Biochemist: The target is the Spo0E-like sporulation regulatory protein from Listeria: MISERQKLLNSIYQQLATVRTHSERYAENVSEKMLNASNKELELILGDVISYQLDYERKMENHPPRRRGDYDYR

The starting nanobody, numbered sequentially like the target, is: EVQLVESGGGLVQPGGSLRLSCVGSGRGVDNRPRGWYRQAPGQEPEFLARITFTGSTEYADSVKGRFTISRDLAKSTVYLQMDYLKPEDTAVYYCNARNFVLDRDAWGQGTQVTVSS

Here is the predicted structure of the unmutated complex.
């Protein structure tokens, strides 16, 4: 049986696999926040990463970047 | 980009109730923790309540049992039900969408709540 924590980690890593293809700096920030995160903090991180990817997808539908990394968020 | 608009503030007598609303817009707004803070003149901002995208809630001890945060996902709206209001609850109330990873917040414009006879 997978623990609650492992379910959260798996969900975040699944999102990061996609996010890392266009936002390496943001993915690094996520990984750093995960190092000592509580389960509650992992829930916050998961929500943030999902929100970030949704925002990326909307912008790409309207204004595709010319170069890799143009979207990467500070 | 996330945008937040508060409503529902006003003048209420001690012991009364108000419900504040925070309408969110922008892609991904429902996936961010949404919360409420307040600030009285000359005071630092005070955290009140937060609801995460999974529906988990957190309350400051000062308002636990009197304030209830809830949401309507169909409207991207978060509510703060405030019961048994006291004069010390008088403040500008702000809703908030937290970006935990980047340590950034989006804020509404604020709505005034005044508890006075």
């Amino acid at each position: 049986m997978i623990s609650e924590r492992q379910k959260l980690l798996n969900s975040i890593y699944q999102q990061l696999a996609t996010v890392r293809t266009h936002s390496e700096r943001y993915a690094e920030n996520v990984s750093e926040k995960m190092l000592n995160a509580s389960n509650k903090e992992l829930e916050l991180i998961l929500g943030d990463v999902i929100s970030y990817q949704l925002d990326y997808e909307r912008k790409m539908e309207n204004h595709p970047p010319r170069r890799r990394g143009d979207y990467d968020y500070r | 980009e996330v945008q937040l608009v508060e409503s529902g503030g006003g003048l209420v007598q001690p012991g009364g109730s108000l419900r504040l609303s925070c309408v969110g817009s922008g892609r991904g707004v429902d996936n961010r923790p949404r919360g409420w803070y307040r600030q009285a003149p000359g005071q630092e901002p005070e955290f009140l309540a937060r609801i995460t995208f999974t529906g988990s809630t957190e309350y400051a001890d000062s308002v636990k049992g009197r304030f209830t945060i809830s949401r309507d996902l169909a409207k991207s709206t978060v509510y703060l039900q405030m019961d048994y209001l006291k004069p010390e609850d008088t403040a500008v109330y702000y809703c908030n969408a937290r970006n935990f990873v980047l340590d950034r917040d989006a804020w509404g414009q604020g709505t005034q709540v005044t508890v006075s006879s």

Structural biologist: All structures and binding outcomes here are computed rather than measured.

Biochemist: How does the nanobody fare with T57D and F100Q?

Structural biologist: T57 in CDR2 grazes target K40. F100 in CDR3 lies against target K33, E41, L44 and I45, with a backbone hydrogen bond to D48. The calculation disfavors the variant and finds no reliable pose. Glutamine may suit that partly hydrophobic patch poorly, but either mutation could be responsible.

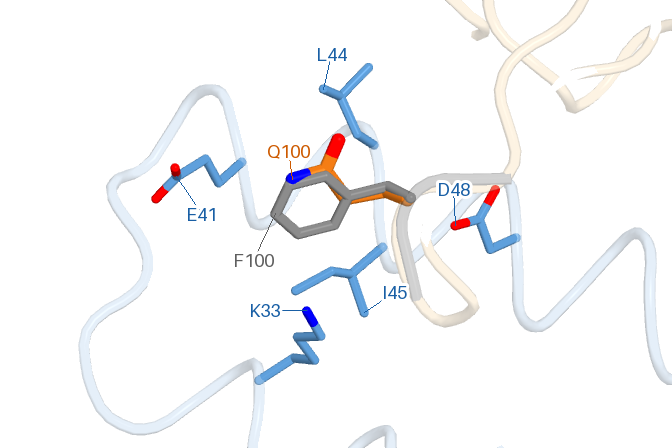
F100Q beside target K33, E41, L44, I45 and D48, with the old side chain gray, the new one orange and target residues blue. In every panel, a dashed line is a polar contact in that particular model; only those that persist from model to model count as bonds in the text.

Biochemist: The starting design remains our reference, the best so far. What about N99R with R104E in CDR3?

Structural biologist: N99 brushes target D48, and R104 hydrogen-bonds to the backbone of target R74. The pair is predicted to destabilize the complex. Its placement is uncertain, so I cannot say whether arginine reaches the acidic D48.

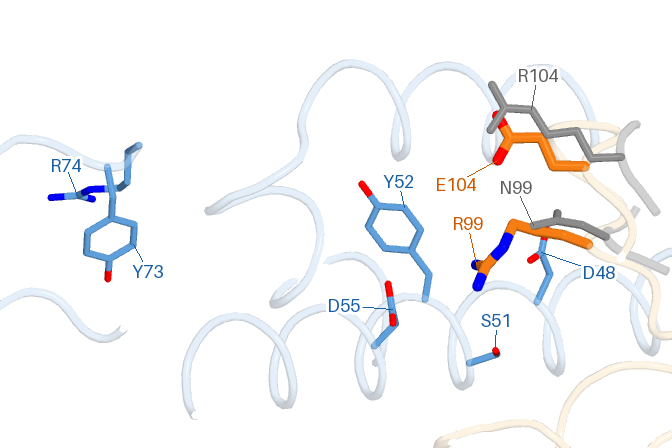
N99R and R104E with target D48, Y52, D55 and R74.

Biochemist: And N99K with F100L?

Structural biologist: N99 lies at the edge of target D48, and F100 covers the patch around target L44 and I45. This variant is inferior by the score, with no dependable pose. Leucine may cover less than the ring does, or lysine may fit badly.

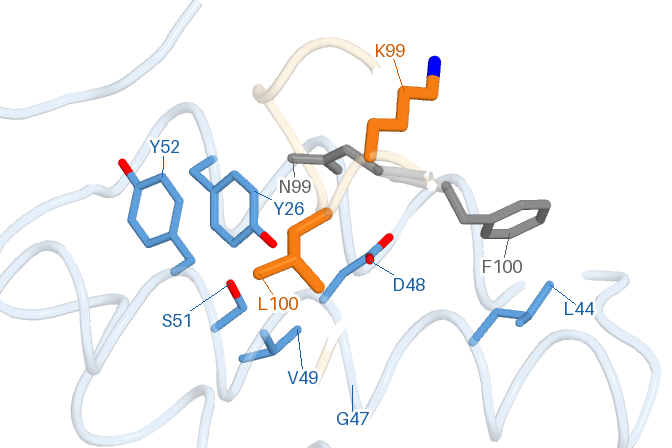
N99K and F100L overlaid on the reference pose, near target L44, D48 and Y52.

Biochemist: What do R27E and D103Y do?

Structural biologist: R27 in CDR1 rests on target L54 and R58, close to the latter's like charge. D103 in CDR3 forms a salt bridge with target K33. The variant is disfavored by the calculation and cannot be placed confidently. Losing the bridge may outweigh any relief of repulsion, so the reference stays.

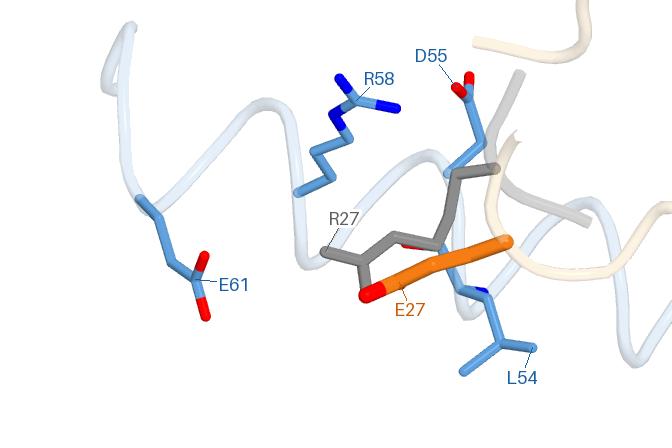
R27E with target L54, D55, R58 and E61.

Biochemist: How about R32T and T52N?

Structural biologist: R32 in CDR1 leans on target S51, while T52 in CDR2 skims target E43 and L44. The score is essentially unchanged, and we keep the reference. T32 only grazes S51, and N52 makes the same light contacts as threonine, suggesting that neither side chain contributes much in this design.

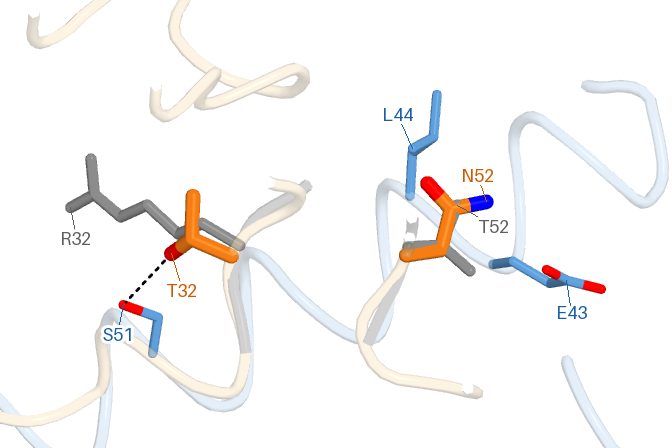
R32T and T52N with target E43, L44 and S51.

Biochemist: What happens with N31Y and T54L?

Structural biologist: N31 in CDR1 sits against target G47, I50 and S51, and T54 in CDR2 hydrogen-bonds to target E43. The calculation strongly favors this variant, which becomes the reference. Y31 keeps those contacts and extends to target L54. The nanobody's L54 packs against E43, while its T52 now packs there too and supplies a hydrogen bond. Glycine leaves room on a helix for a broad ring, and glutamate has a nonpolar stem that leucine can cover, so both mutations plausibly help.

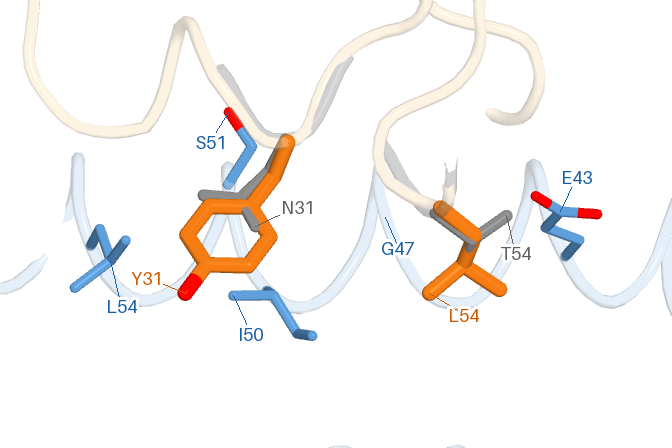
N31Y and T54L with target E43, G47, I50, S51 and L54.

Biochemist: From that reference, what does Y31R do?

Structural biologist: Y31 spans target G47, I50, S51 and L54. Replacing it is predicted to destabilize the complex severely, and no convincing pose emerges. This lone mutation suggests that the uncharged patch suits an aromatic ring much better than a flexible, charged chain.

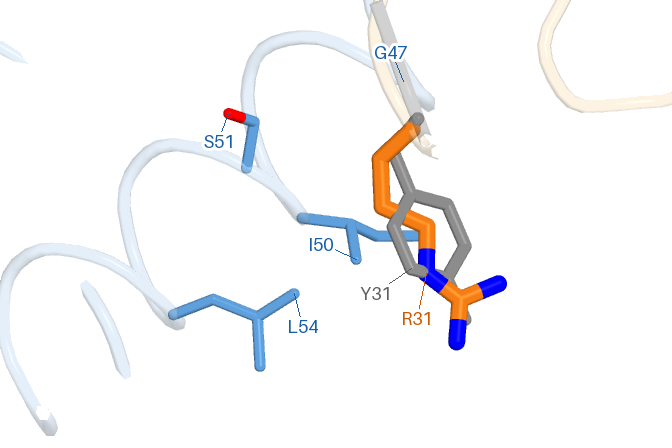
Y31R with target G47, I50, S51 and L54.

Biochemist: What about F100S and L102F in CDR3?

Structural biologist: F100 contacts target E41, L44 and I45, with its backbone bonded to D48, and L102 touches target Y26 and Y73. By the score, the variant is far inferior, and its pose is unreliable. Serine would give up most of the ring's nonpolar surface, though the bulkier F102 could also interfere.

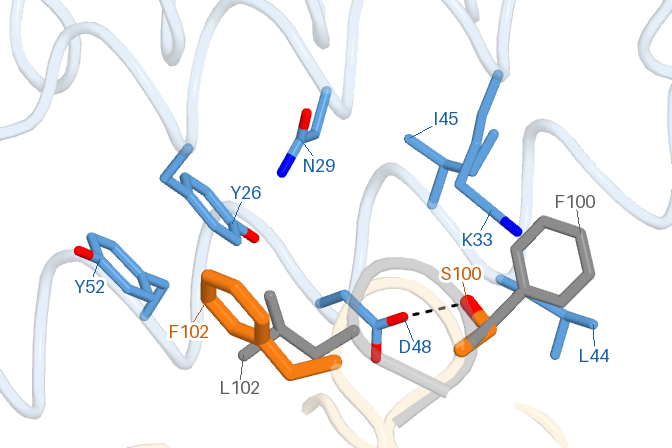
F100S and L102F with target Y26, K33, L44, I45 and D48.

Biochemist: And L54I in the nanobody?

Structural biologist: That leucine rests against target E43. The calculation disfavors isoleucine, although it still packs on E43. The contacts do not explain the difference; branching nearer the backbone may make for a poorer fit.

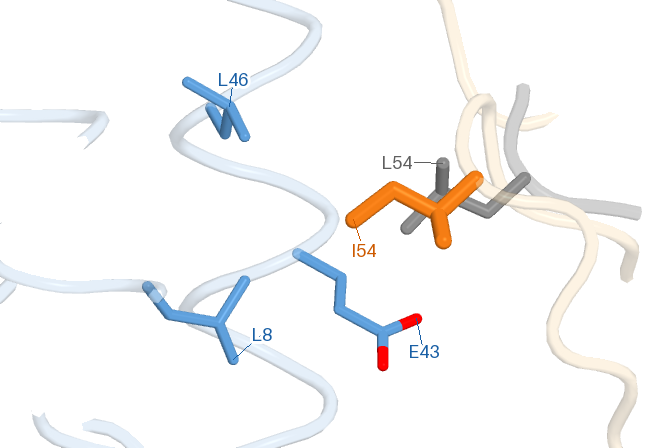
Nanobody L54I with target L8, E43 and L46.

Biochemist: How do R27W and V101Y fare?

Structural biologist: In this reference, R27 touches target L54 and R58 and forms a salt bridge with E61. V101 in CDR3 nestles among target Y26, V30, I45 and D48, with backbone hydrogen bonds to N29 and D48. The pair is predicted to destabilize the complex greatly, leaving no trustworthy pose. Tyrosine may be too large for valine's niche, but tryptophan also rules out the salt bridge.

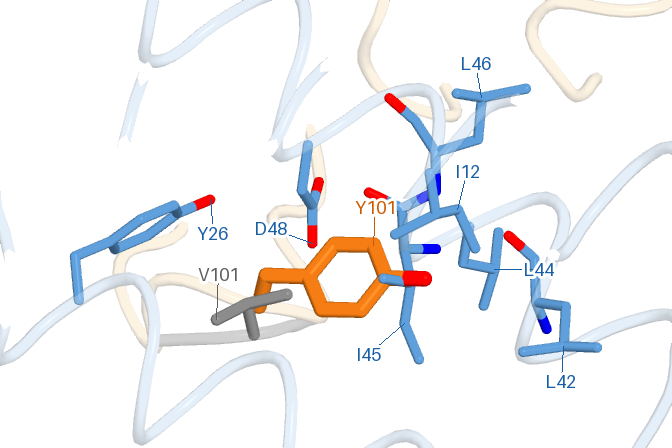
V101Y overlaid on the reference pose, near target Y26, L44, I45 and D48.

Biochemist: What does L54H do in the nanobody?

Structural biologist: The leucine covers target E43, alongside the nanobody's T52. Histidine is inferior by the score. It still touches E43, but T52 loses its packing and hydrogen bond there, so the ring may disturb how CDR2 settles on the helix.

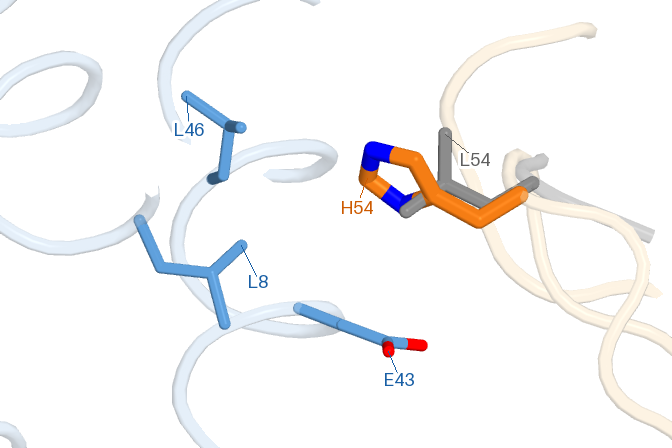
Nanobody L54H with target L8, E43 and L46.

Biochemist: And Y31N together with L54R?

Structural biologist: Y31 lies across target G47, I50, S51 and L54, and the nanobody's L54 meets target E43. The calculation heavily disfavors the variant. N31 no longer reaches target L54. R54 packs on target L8 and E43 without a salt bridge, despite the glutamate's opposite charge. Lost aromatic coverage and a poorly accommodated charge could both contribute.

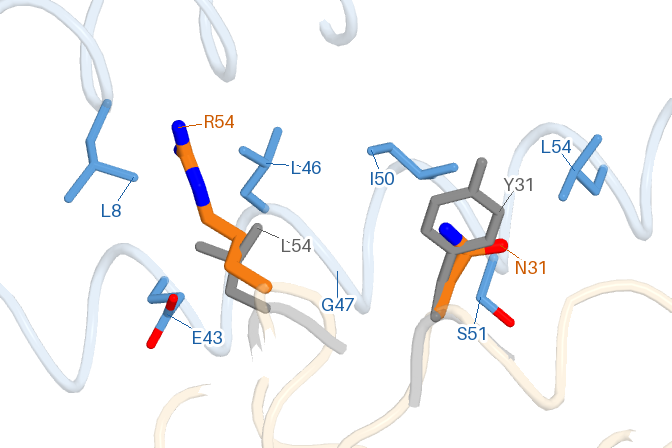
Y31N and L54R with target L8, E43, G47, I50, S51 and L54.

Biochemist: What about G28Y in CDR1?

Structural biologist: The backbone of G28 hydrogen-bonds to target S51. Tyrosine here is predicted to destabilize the complex. It packs on target S51, L54 and D55 and hydrogen-bonds to the backbone of that leucine, while nanobody T52 gains contact with target L44. However, the backbone bond to S51 goes, R27 loses target L54 and E61, and R32 leaves S51. The ring seems to gain its contacts at its neighbors' expense.

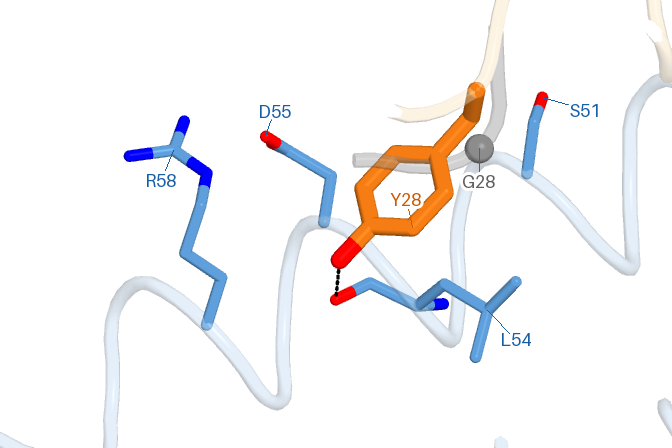
G28Y with target S51, L54, D55 and R58.

Biochemist: How does P33R turn out?

Structural biologist: P33 in CDR1 sits on target L44. The variant is far superior by the score and becomes the reference. R33 still packs on L44. In CDR2, F53 gains contact with target E43 and the backbone of the nanobody's L54 hydrogen-bonds to it, while R27 leaves target R58. Removing proline's constraint may let the loops settle better, or arginine may suit the acidic surroundings, though it shows no salt bridge.

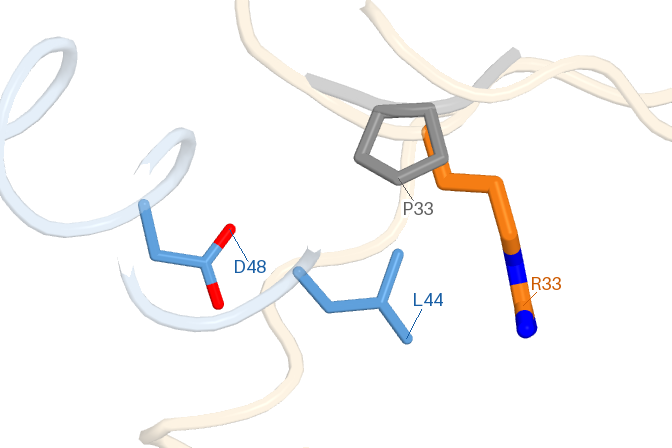
P33R with target L44 and D48.

Biochemist: Building on that, what do D30G and N99D do?

Structural biologist: D30 in CDR1 has no persistent target contact, and N99 just brushes target D48. The pair is predicted to stabilize the complex, so it is carried forward. G30 also makes no lasting contact, and D99 sits near the like charge of D48, which does not explain a gain. Elsewhere, F53 gains target I50, S56 hydrogen-bonds to target E43, and the F100 backbone bonds to target K33. F53's packing on E43 and the backbone bond from nanobody L54 are lost. The benefit may come from loop rearrangement, and neither mutation can be credited alone.

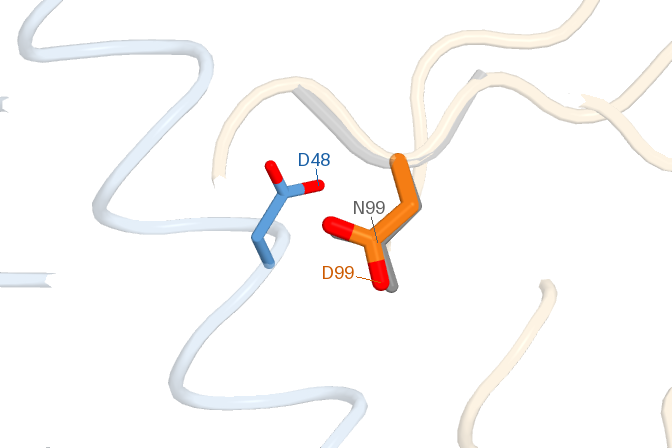
N99D with target D48.

Biochemist: What about R33T with L102D?

Structural biologist: R33 rests on target L44, and L102 on target Y26. The calculation disfavors this variant by a wide margin. Both new residues keep those partners, and R27 even regains target R58 and the E61 salt bridge. Aspartate is probably a poor partner for an aromatic ring, and threonine may lack whatever arginine provides.

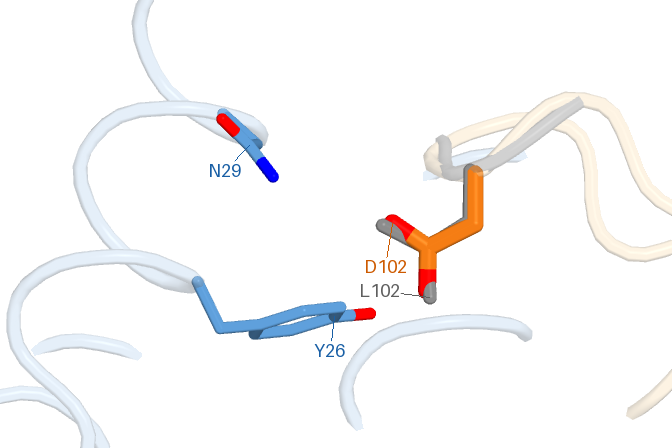
L102D with target Y26 and N29.

Biochemist: Which design is best overall?

Structural biologist: The one carrying D30G, N31Y, P33R, T54L and N99D. It is far superior to the start by the score, and its interface is predicted with confidence.

Its sequence is: EVQLVESGGGLVQPGGSLRLSCVGSGRGVGYRRRGWYRQAPGQEPEFLARITFLGSTEYADSVKGRFTISRDLAKSTVYLQMDYLKPEDTAVYYCNARDFVLDRDAWGQGTQVTVSS

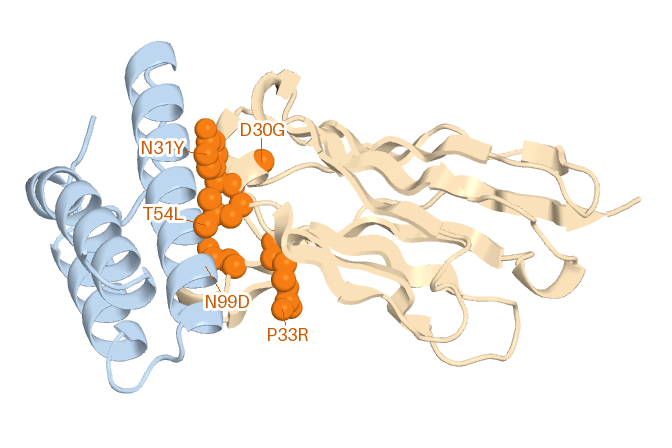
The final complex, with the target pale blue, the nanobody pale orange and side chains that differ from the start as orange spheres.

Biochemist: So what does this target want from a binder?

Structural biologist: The predictions favor close packing along its helices, supported by hydrogen bonds. In CDR1, they favor tyrosine at 31 over target G47, I50, S51 and L54, arginine at 33 against L44, and glycine at 28 beside S51. In CDR2, they favor leucine at 54 on target E43, with T52 and S56 hydrogen-bonding to that glutamate and F53 covering L46, G47 and I50.

In CDR3, the best model has aromatic F100 on target L44 and I45 and compact V101 among Y26, V30 and I45, both with backbone bonds to D48. Nonpolar L102 meets target Y26, and acidic D103 pairs with K33. Every variant that replaces one of these is disfavored, though always with a second mutation present, so their individual importance is inferred.

The predictions argue against arginine at 31, a bulky ring at 28, and isoleucine or histidine at 54. Nor is charge matching a dependable guide: variants with a positive residue at 99, near target D48, are disfavored, while the best design carries aspartate there.